Target, a DUF1653 domain-containing protein: MNPRIVFARSAQKHSYTLADVTHAFVNATRTEVYEQGGDVIYKFTGLHHGDPLVPSIEVIMKRTPDDALVVFHVNAEQGGFWDRPVEEQLDDTNE
Starting binder, a nanobody: EVQLVESGGGLVQAGGSLRLSCVASGITVSRAVLAWYRQPPGNERDWVATILGSFTFYADSVKGRFTVSRDNAKNTLYLQMNSLEPEDTATYYCWDKQYRIWGQGTLVTVSS

Here is the predicted structure of the unmutated complex.
């Protein structure tokens, strides 16, 4: 096994961990899978296990053709997540 | 018409090993997000493991003992269970995240 899991700069704004992402993924309330240029994109919302004020989180991550997993977005679940195009949420430019 | 069919359950002594299979149809295992769950007798269904591409994730209670893998040619997901304990006794289910489809389950009984 040779996993590479990376949090993009855009996903580091809120101190969420891989454990948080994994828990939400296992307990997802909605998941959508997309393909983009050889990448597989996972957009999901799921339960958060550590904070009653944040019952669920929203996540976007991708699997690259060389089998890296990049978390681009993770935050407390907010309205409009499912209404925004996934392309607008994949930007990992410096902020 | 996504279907998942588990097999390979049975009676095994503590310390033993067992491999479960989950044959999928209607989805491609290599691209799917698949998981194993288990339901001990009289208890709630608990997450065991998830596979996403080459990435695998495990519940703390099974790390180091259980391994999830797949055979893309057979469109099959596996759960290799080693060092089994009586607490691993449960019905094991395969689950697909995208379609939210469960298999029918396969019973594993670990005797002390």
């Amino acid at each position: 096994m040779n996993p590479r899991i990376v949090f993009a700069r855009s996903a580091q704004k809120h101190s969420y961990t891989l454990a948080d992402v994994t828990h939400a993924f296992v307990n997802a309330t909605r998941t959508e899978v997309y393909e983009q240029g050889g990448d597989v994109i996972y957009k999901f919302t799921g339960l958060h296990h550590g904070d009653p004020l944040v019952p669920s989180i929203e996540v976007i991550m991708k699997r690259t053709p060389d089998d890296a997993l990049v978390v681009f977005h993770v935050n407390a679940e907010q309205g409009g997540f499912w209404d925004r195009p996934v392309e607008e949420q994949l930007d990992d430019t410096n902020e | 018409e996504v279907q998942l069919v588990e097999s390979g359950g049975g009676l095994v002594q503590a310390g033993g090993s067992l491999r479960l299979s989950c044959v999928a149809s209607g989805i491609t295992v290599s691209r799917a997000v698949l998981a194993w769950y288990r339901q001990p007798p009289g208890n709630e269904r608990d997450w065991v493991a998830t596979i996403l591409g080459s990435f695998t994730f495990y519940a703390d209670s099974v790390k180091g003992r259980f391994t999830v893998s797949r055979d893309n040619a057979k469109n099959t997901l596996y759960l290799q269970m080693n060092s089994l304990e009586p607490e691993d006794t449960a019905t094991y289910y395969c689950w697909d995240k995208q379609y939210r489809i469960w298999g029918q389950g396969t019973l594993v009984t670990v005797s002390s």

Both chains are numbered sequentially along the sequences shown, not by an antibody scheme. The site on the target combines a greasy patch, built around Phe25, Val26, Tyr42 and Leu69, with charged neighbors: Glu35, Arg63 and Asp67. The starting binder covers it with all three CDR loops. Its Val33, Leu52 and Phe55 supply much of the nonpolar contact, Arg31 pairs with target Glu35, and Lys97 reaches the backbone of target Phe25. Every structure and every binding effect described here is computed, not measured, so each is a prediction. Each round makes one change to the parent, the best design so far.

The first round takes Leu52 to Lys in CDR2, and scoring suggests poorer binding to the target, so the parent stays. In the parent, Leu52 sits against target Phe25, Tyr42 and Leu69. The model settles on no reliable pose for the Lys variant, so its new contacts can't be read. A likely reason for the loss is that a charged side chain suits this nonpolar surface badly.

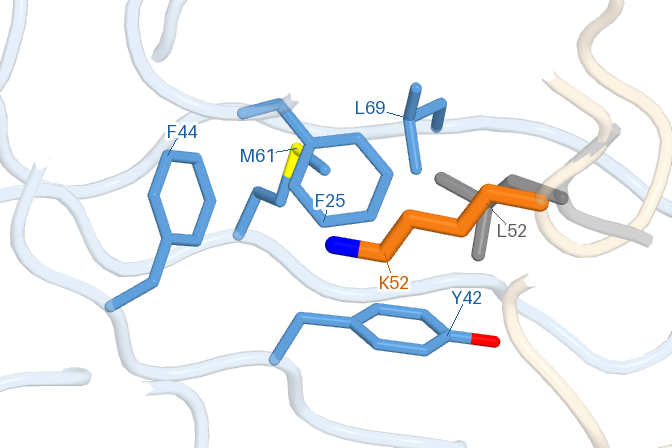
Leu52 to Lys, laid onto the parent's pose, with the old side chain gray, the new one orange, and target Phe25, Tyr42, Phe44, Met61 and Leu69 blue. In every panel, a dashed line is a polar contact in that particular model; the discussion ignores those that don't recur across predictions.

Next comes Arg31 to Lys in CDR1. After this change, the binder is predicted to bind about as before, and the change is not carried forward. Arg31 packs against target Glu35 and forms a salt bridge with it. The variant's pose is too uncertain to show whether Lys31 does the same, but keeping the positive charge may be why little changes.

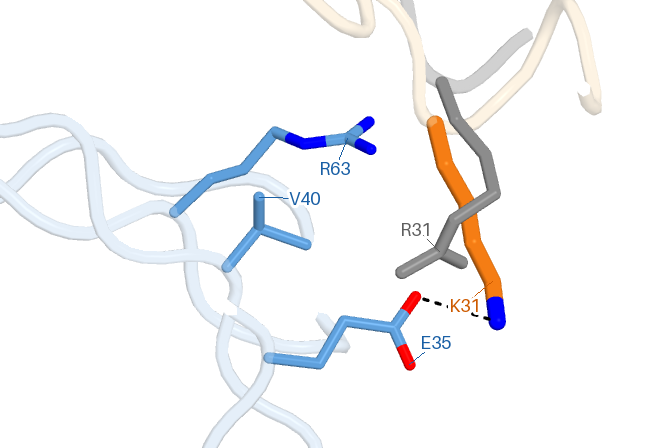
Arg31 to Lys, with target Glu35, Val40 and Arg63.

Ser30, also in CDR1, now changes to Val. This is predicted to make binding no different, and the parent stays. Ser30 only grazes target Arg63. With Val30, the binder's backbone at this position hydrogen-bonds to Arg63, but the side chain adds no recorded contact. Probably a nonpolar group has little to offer an arginine.

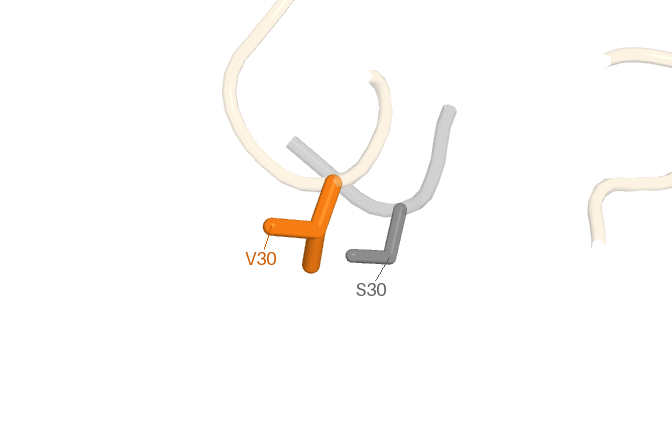
Ser30 to Val, with no target residue close enough to be drawn.

In CDR3, Lys97 changes to Asp. Computationally, the binder carrying Asp97 binds unfavorably compared with the parent, which is kept. Lys97 hydrogen-bonds through its side chain to the backbone of target Phe25 and packs on Phe25 and Thr31. No dependable pose emerges for Asp97. The shorter, oppositely charged side chain probably can't replace that reach.

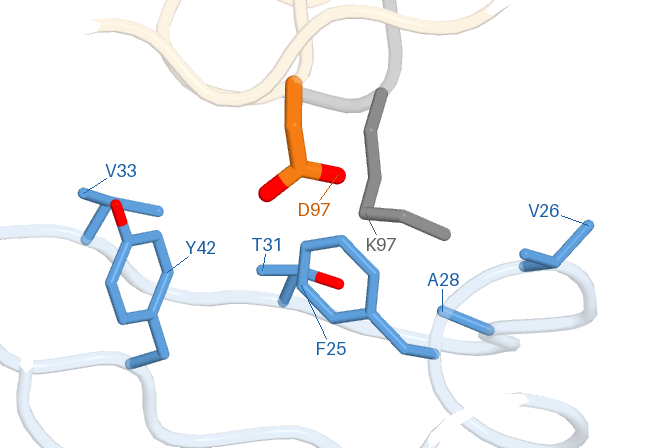
Lys97 to Asp, with target Phe25, Val26, Ala28, Thr31, Val33 and Tyr42.

The following round puts Asn in place of Gly53 in CDR2. With Asn53, the binder is predicted to bind the target less tightly, so the parent is unchanged. Gly53 makes only marginal contact with target Arg63. The variant's pose is unreliable, so the contacts don't explain the loss; added bulk in a spot held by glycine is one possibility.

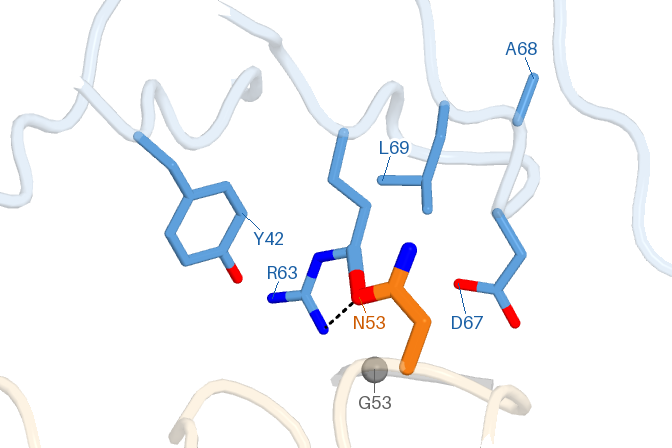
Gly53 to Asn, with target Tyr42, Arg63, Asp67, Ala68 and Leu69.

Position 30 returns, this time as Ser30 to Asp. Scoring suggests much better binding to the target, and Asp30 joins the parent. Where Ser30 merely brushed target Arg63, Asp30 forms a salt bridge with it, and its backbone hydrogen-bonds to the same residue. Nearby, binder Arg31 gains a backbone hydrogen bond to target Tyr42, and Gln98 now packs on target Glu32. The likeliest reason for the gain is opposite charge: Val30 had the backbone hydrogen bond too, but no charge to offer.

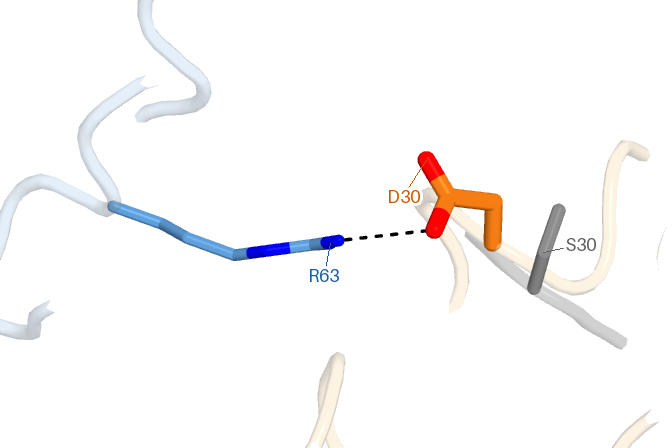
Ser30 to Asp, with target Arg63.

Val33 in CDR1 then changes to Thr. After this change, the binder is predicted to bind far more loosely, and the parent stays. Thr33 keeps Val33's packing on target Phe25 and Tyr42 and even adds a hydrogen bond to Tyr42. Elsewhere, though, Asp30 loses its salt bridge with target Arg63, and Arg31 no longer packs on target Glu35. A polar group on this greasy patch may cost more than its hydrogen bond returns.

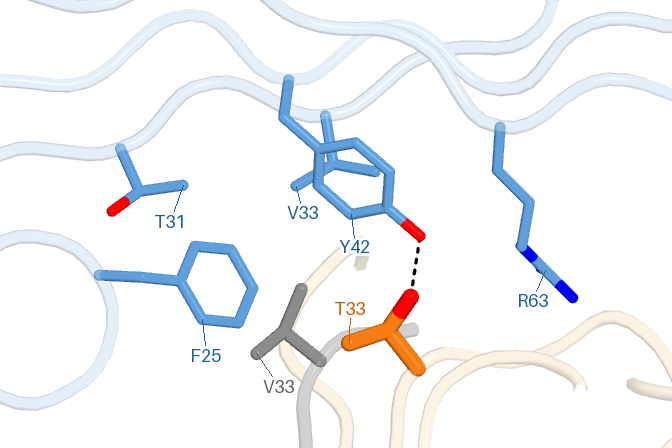
Val33 to Thr, with target Phe25, Thr31, Val33, Tyr42 and Arg63.

Leu52 is tried again, now as Val. The change is predicted to make binding no different, and Leu52 remains in the parent. Val52 still packs on target Phe25 and Tyr42 but gives up Leu69. The shorter side chain is still nonpolar, which probably explains why it is tolerated where Lys was not.

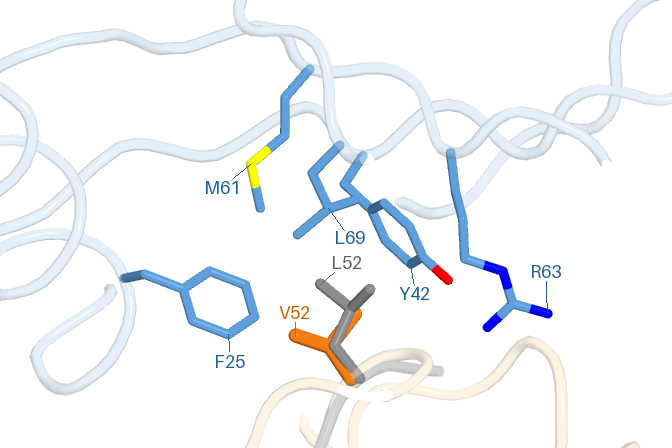
Leu52 to Val, with target Phe25, Tyr42, Met61, Arg63 and Leu69.

Gln98 in CDR3 changes to Leu. Computationally, the binder carrying Leu98 binds very unfavorably compared with the parent, which is retained. Gln98 packs on target Glu32 and Val33 and hydrogen-bonds to the backbone of that Val33; Leu98 keeps only the packing on Val33. Binder Arg31 also loses its backbone hydrogen bond to target Tyr42, and binder Thr50 its packing on target Phe25. The lost polar contacts may contribute.

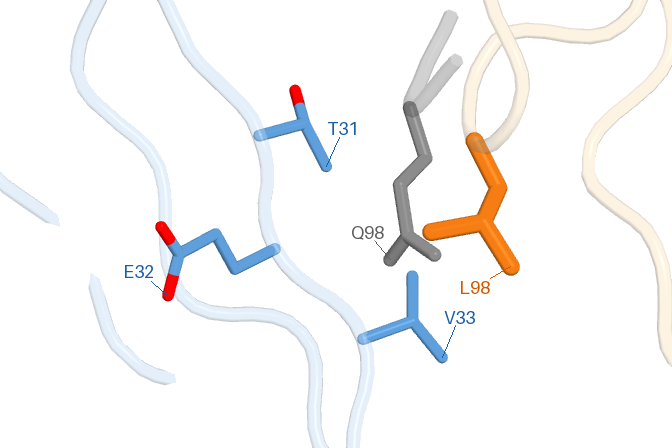
Gln98 to Leu, with target Thr31, Glu32 and Val33.

Further along CDR3, Arg100 changes to Tyr. With Tyr100, the binder is predicted to bind the target less tightly, and the parent stays. Arg100 lies at the edge, just touching target Thr29; Tyr100 just touches target Thr29 and Arg30. Contacts this similar don't explain the drop.

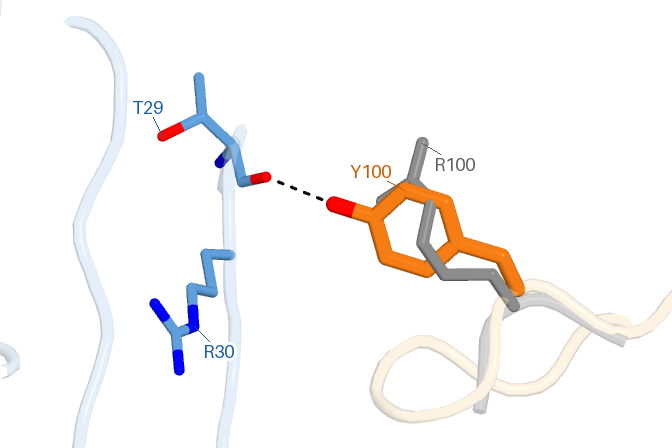
Arg100 to Tyr, with target Thr29 and Arg30.

Gly53 now changes to Glu. Scoring suggests much poorer binding to the target, so Gly53 stays. On paper Glu53 gains a good deal: a salt bridge with target Arg63, packing on Arg63 and Tyr42, and a hydrogen bond to Tyr42. But binder Asp30 loses both its salt bridge and its backbone hydrogen bond to Arg63. The new acid probably competes for an arginine that is already paired.

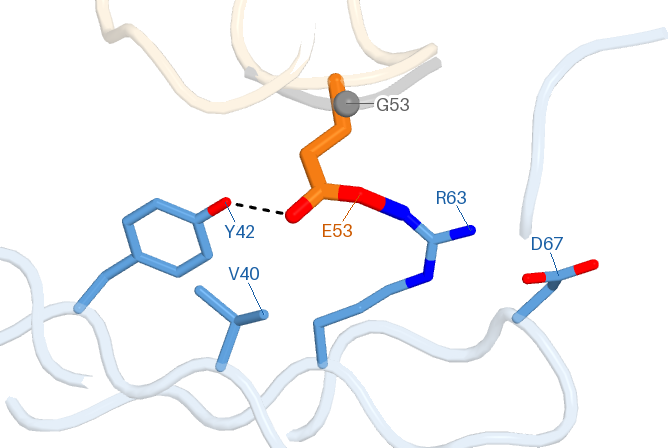
Gly53 to Glu, with target Val40, Tyr42, Arg63 and Asp67.

Lys97 to Arg is the next change. With Arg97, the predicted binding is tighter, and the change enters the parent. Lys97 was hydrogen-bonding to the backbone of target Phe25 and Val26. Arg97 keeps the bond to Phe25, adds one to Thr31, and packs on Phe25, Ala28 and Thr31. Arginine's larger, more versatile polar group is a plausible reason.

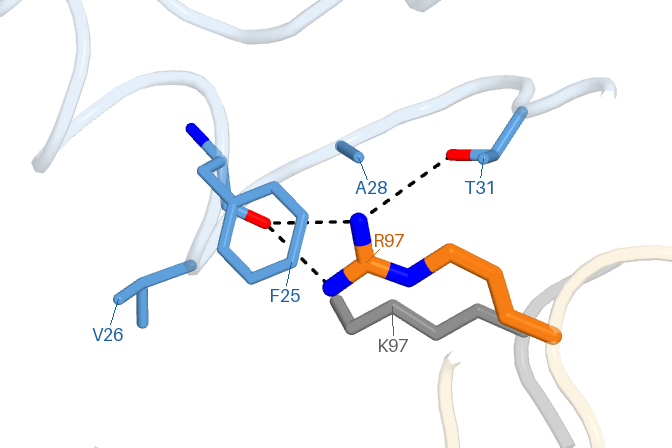
Lys97 to Arg, with target Phe25, Val26, Ala28 and Thr31.

Phe55, at the CDR2 tip, changes to Tyr. This is predicted to make binding no different, and the parent keeps Phe55. That side chain packs on target Pro3, Arg4, Ile5 and Leu69. Tyr55 keeps most of that, also packs on Asp67, and hydrogen-bonds to the backbone of Arg4, Asp67 and Leu69. Those extra bonds bring no predicted gain, and the contacts don't say why.

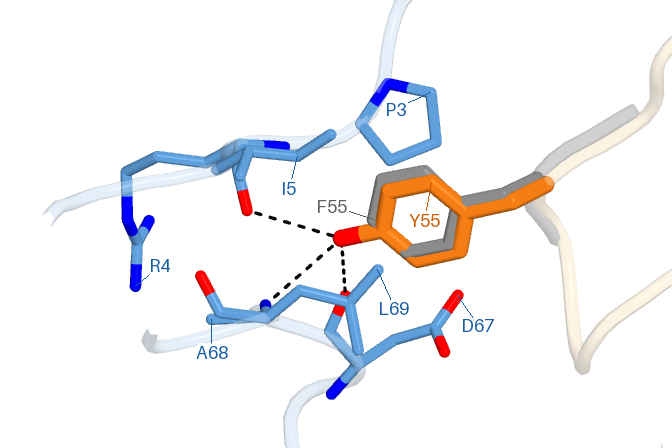
Phe55 to Tyr, with target Pro3, Arg4, Ile5, Asp67, Ala68 and Leu69.

Binder Val33 is revisited as Leu. Computationally, the binder carrying Leu33 binds very unfavorably compared with the parent, which is unchanged. Leu33 still packs on target Phe25 and Tyr42 and also reaches the target's Thr31 and Val33. Meanwhile binder Gln98 loses its packing on target Glu32 and its bond to the target Val33 backbone, and binder Arg31 loses its backbone bond to Tyr42. The larger side chain probably crowds the interface.

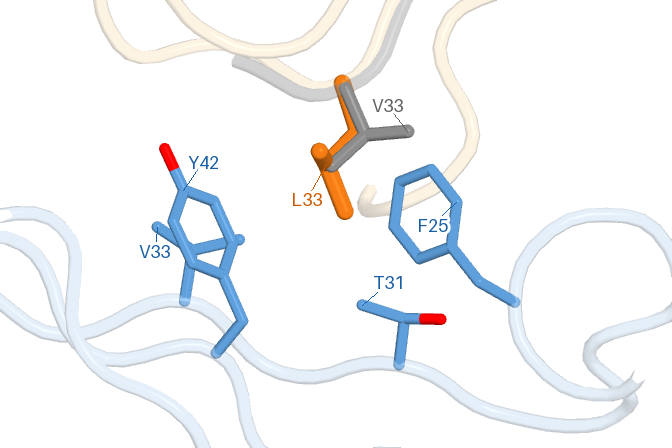
Val33 to Leu, with target Phe25, Thr31, Val33 and Tyr42.

At position 55, Phe now gives way to Asn. With Asn55, the binder is predicted to bind the target more tightly, and the change is carried forward. Asn55 packs on target Pro3 and Leu69, giving up Arg4 and Ile5 as packing partners, but hydrogen-bonds to the backbone of Arg4 and Asp67. Around it, binder Ser54 packs on Asp67, and Phe57 reaches Pro3 and Ile5. A small polar side chain may suit this stretch of backbone while leaving Phe57 to cover the nonpolar part.

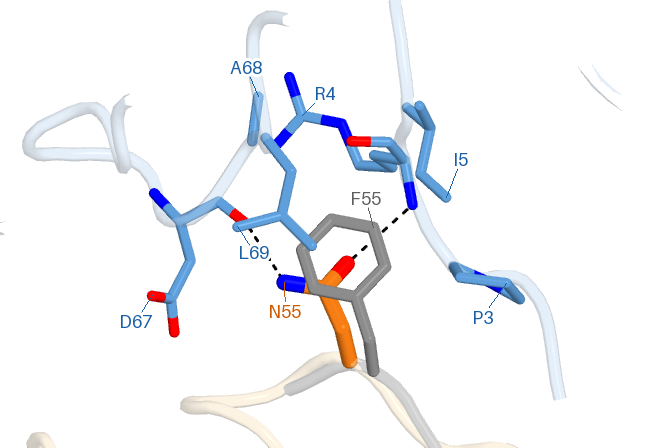
Phe55 to Asn, with target Pro3, Arg4, Ile5, Asp67, Ala68 and Leu69.

Arg97 is next replaced by Phe. Scoring suggests much poorer binding to the target, and Arg97 stays. Phe97 packs widely, on target Phe25, Thr31, Val33, Tyr42 and Phe44, but the side-chain hydrogen bonds to Thr31 and the Phe25 backbone are gone. Asp30 also loses its salt bridge with target Arg63. Aromatic bulk apparently can't stand in for a long polar side chain here.

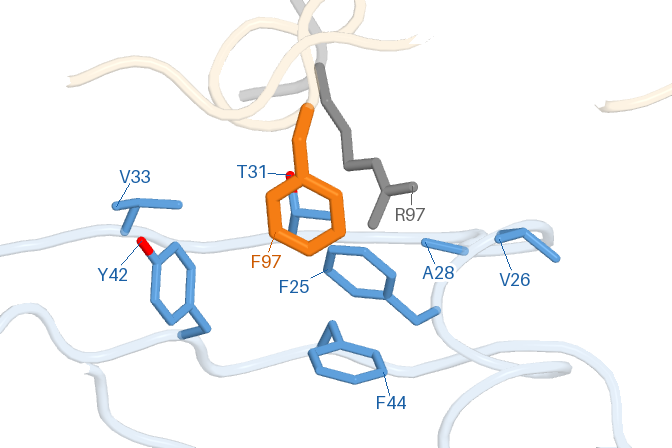
Arg97 to Phe, with target Phe25, Val26, Ala28, Thr31, Val33, Tyr42 and Phe44.

Gln98 comes up again, changing to Val. After this change, the binder is predicted to bind about as before, so the parent stands. Gln98 hydrogen-bonds to target Glu32 and the target Val33 backbone and packs on both residues; Val98 packs only on Thr31. Such a loss would be expected to hurt, and the contacts don't explain why it doesn't.

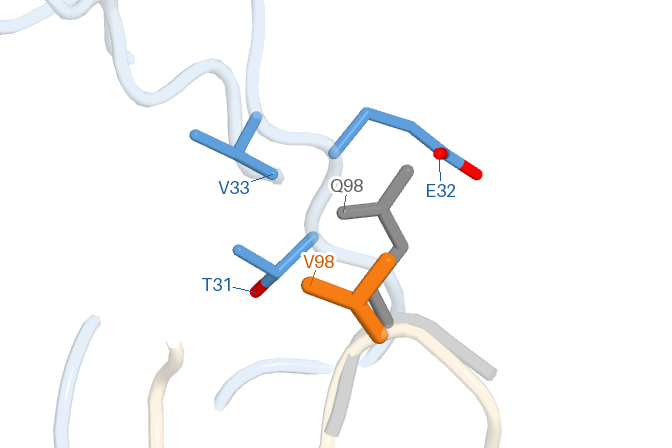
Gln98 to Val, with target Thr31, Glu32 and Val33.

The best design therefore carries Asp30, Asn55 and Arg97, and is predicted to bind far more tightly than the starting binder.

Final binder: EVQLVESGGGLVQAGGSLRLSCVASGITVDRAVLAWYRQPPGNERDWVATILGSNTFYADSVKGRFTVSRDNAKNTLYLQMNSLEPEDTATYYCWDRQYRIWGQGTLVTVSS

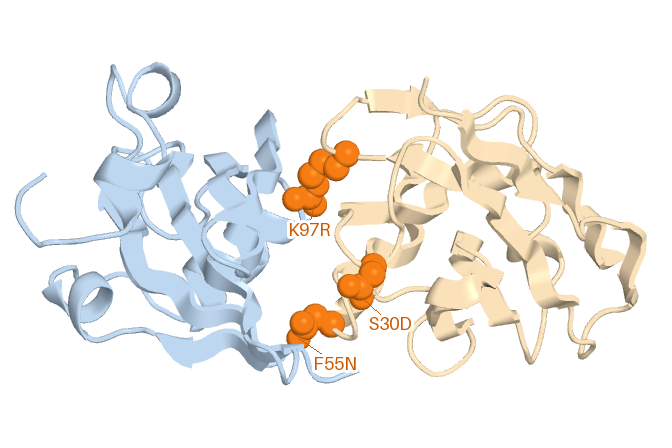
The whole final complex, with the target pale blue, the binder pale orange, and the side chains that differ from the start as orange spheres.

What the predictions favor is a nonpolar center with well-placed polar contacts around it. At position 33, facing target Phe25 and Tyr42, they favor Val over both the polar Thr and the larger Leu. Position 52 wants a nonpolar side chain, Leu or Val, and not Lys. Position 30 wants an acid to pair with target Arg63, while glycine at 53 is best left alone, since Asn and Glu are both predicted to do worse there. Position 97 favors a long, positively charged side chain, Arg above Lys, that can reach the Phe25 backbone and Thr31; Asp and Phe both score worse. At position 55, Asn is preferred to Phe or Tyr beside the backbone of Arg4 and Asp67. Position 31 seems to accept either Arg or Lys near Glu35. Two positions stay less clear: Arg100 is preferred to Tyr without an evident reason, and position 98 tolerates Val in place of Gln but not Leu, though those two were tried in different parents. The main thing to avoid is a change that looks good locally but disturbs the pairing between Asp30 and Arg63.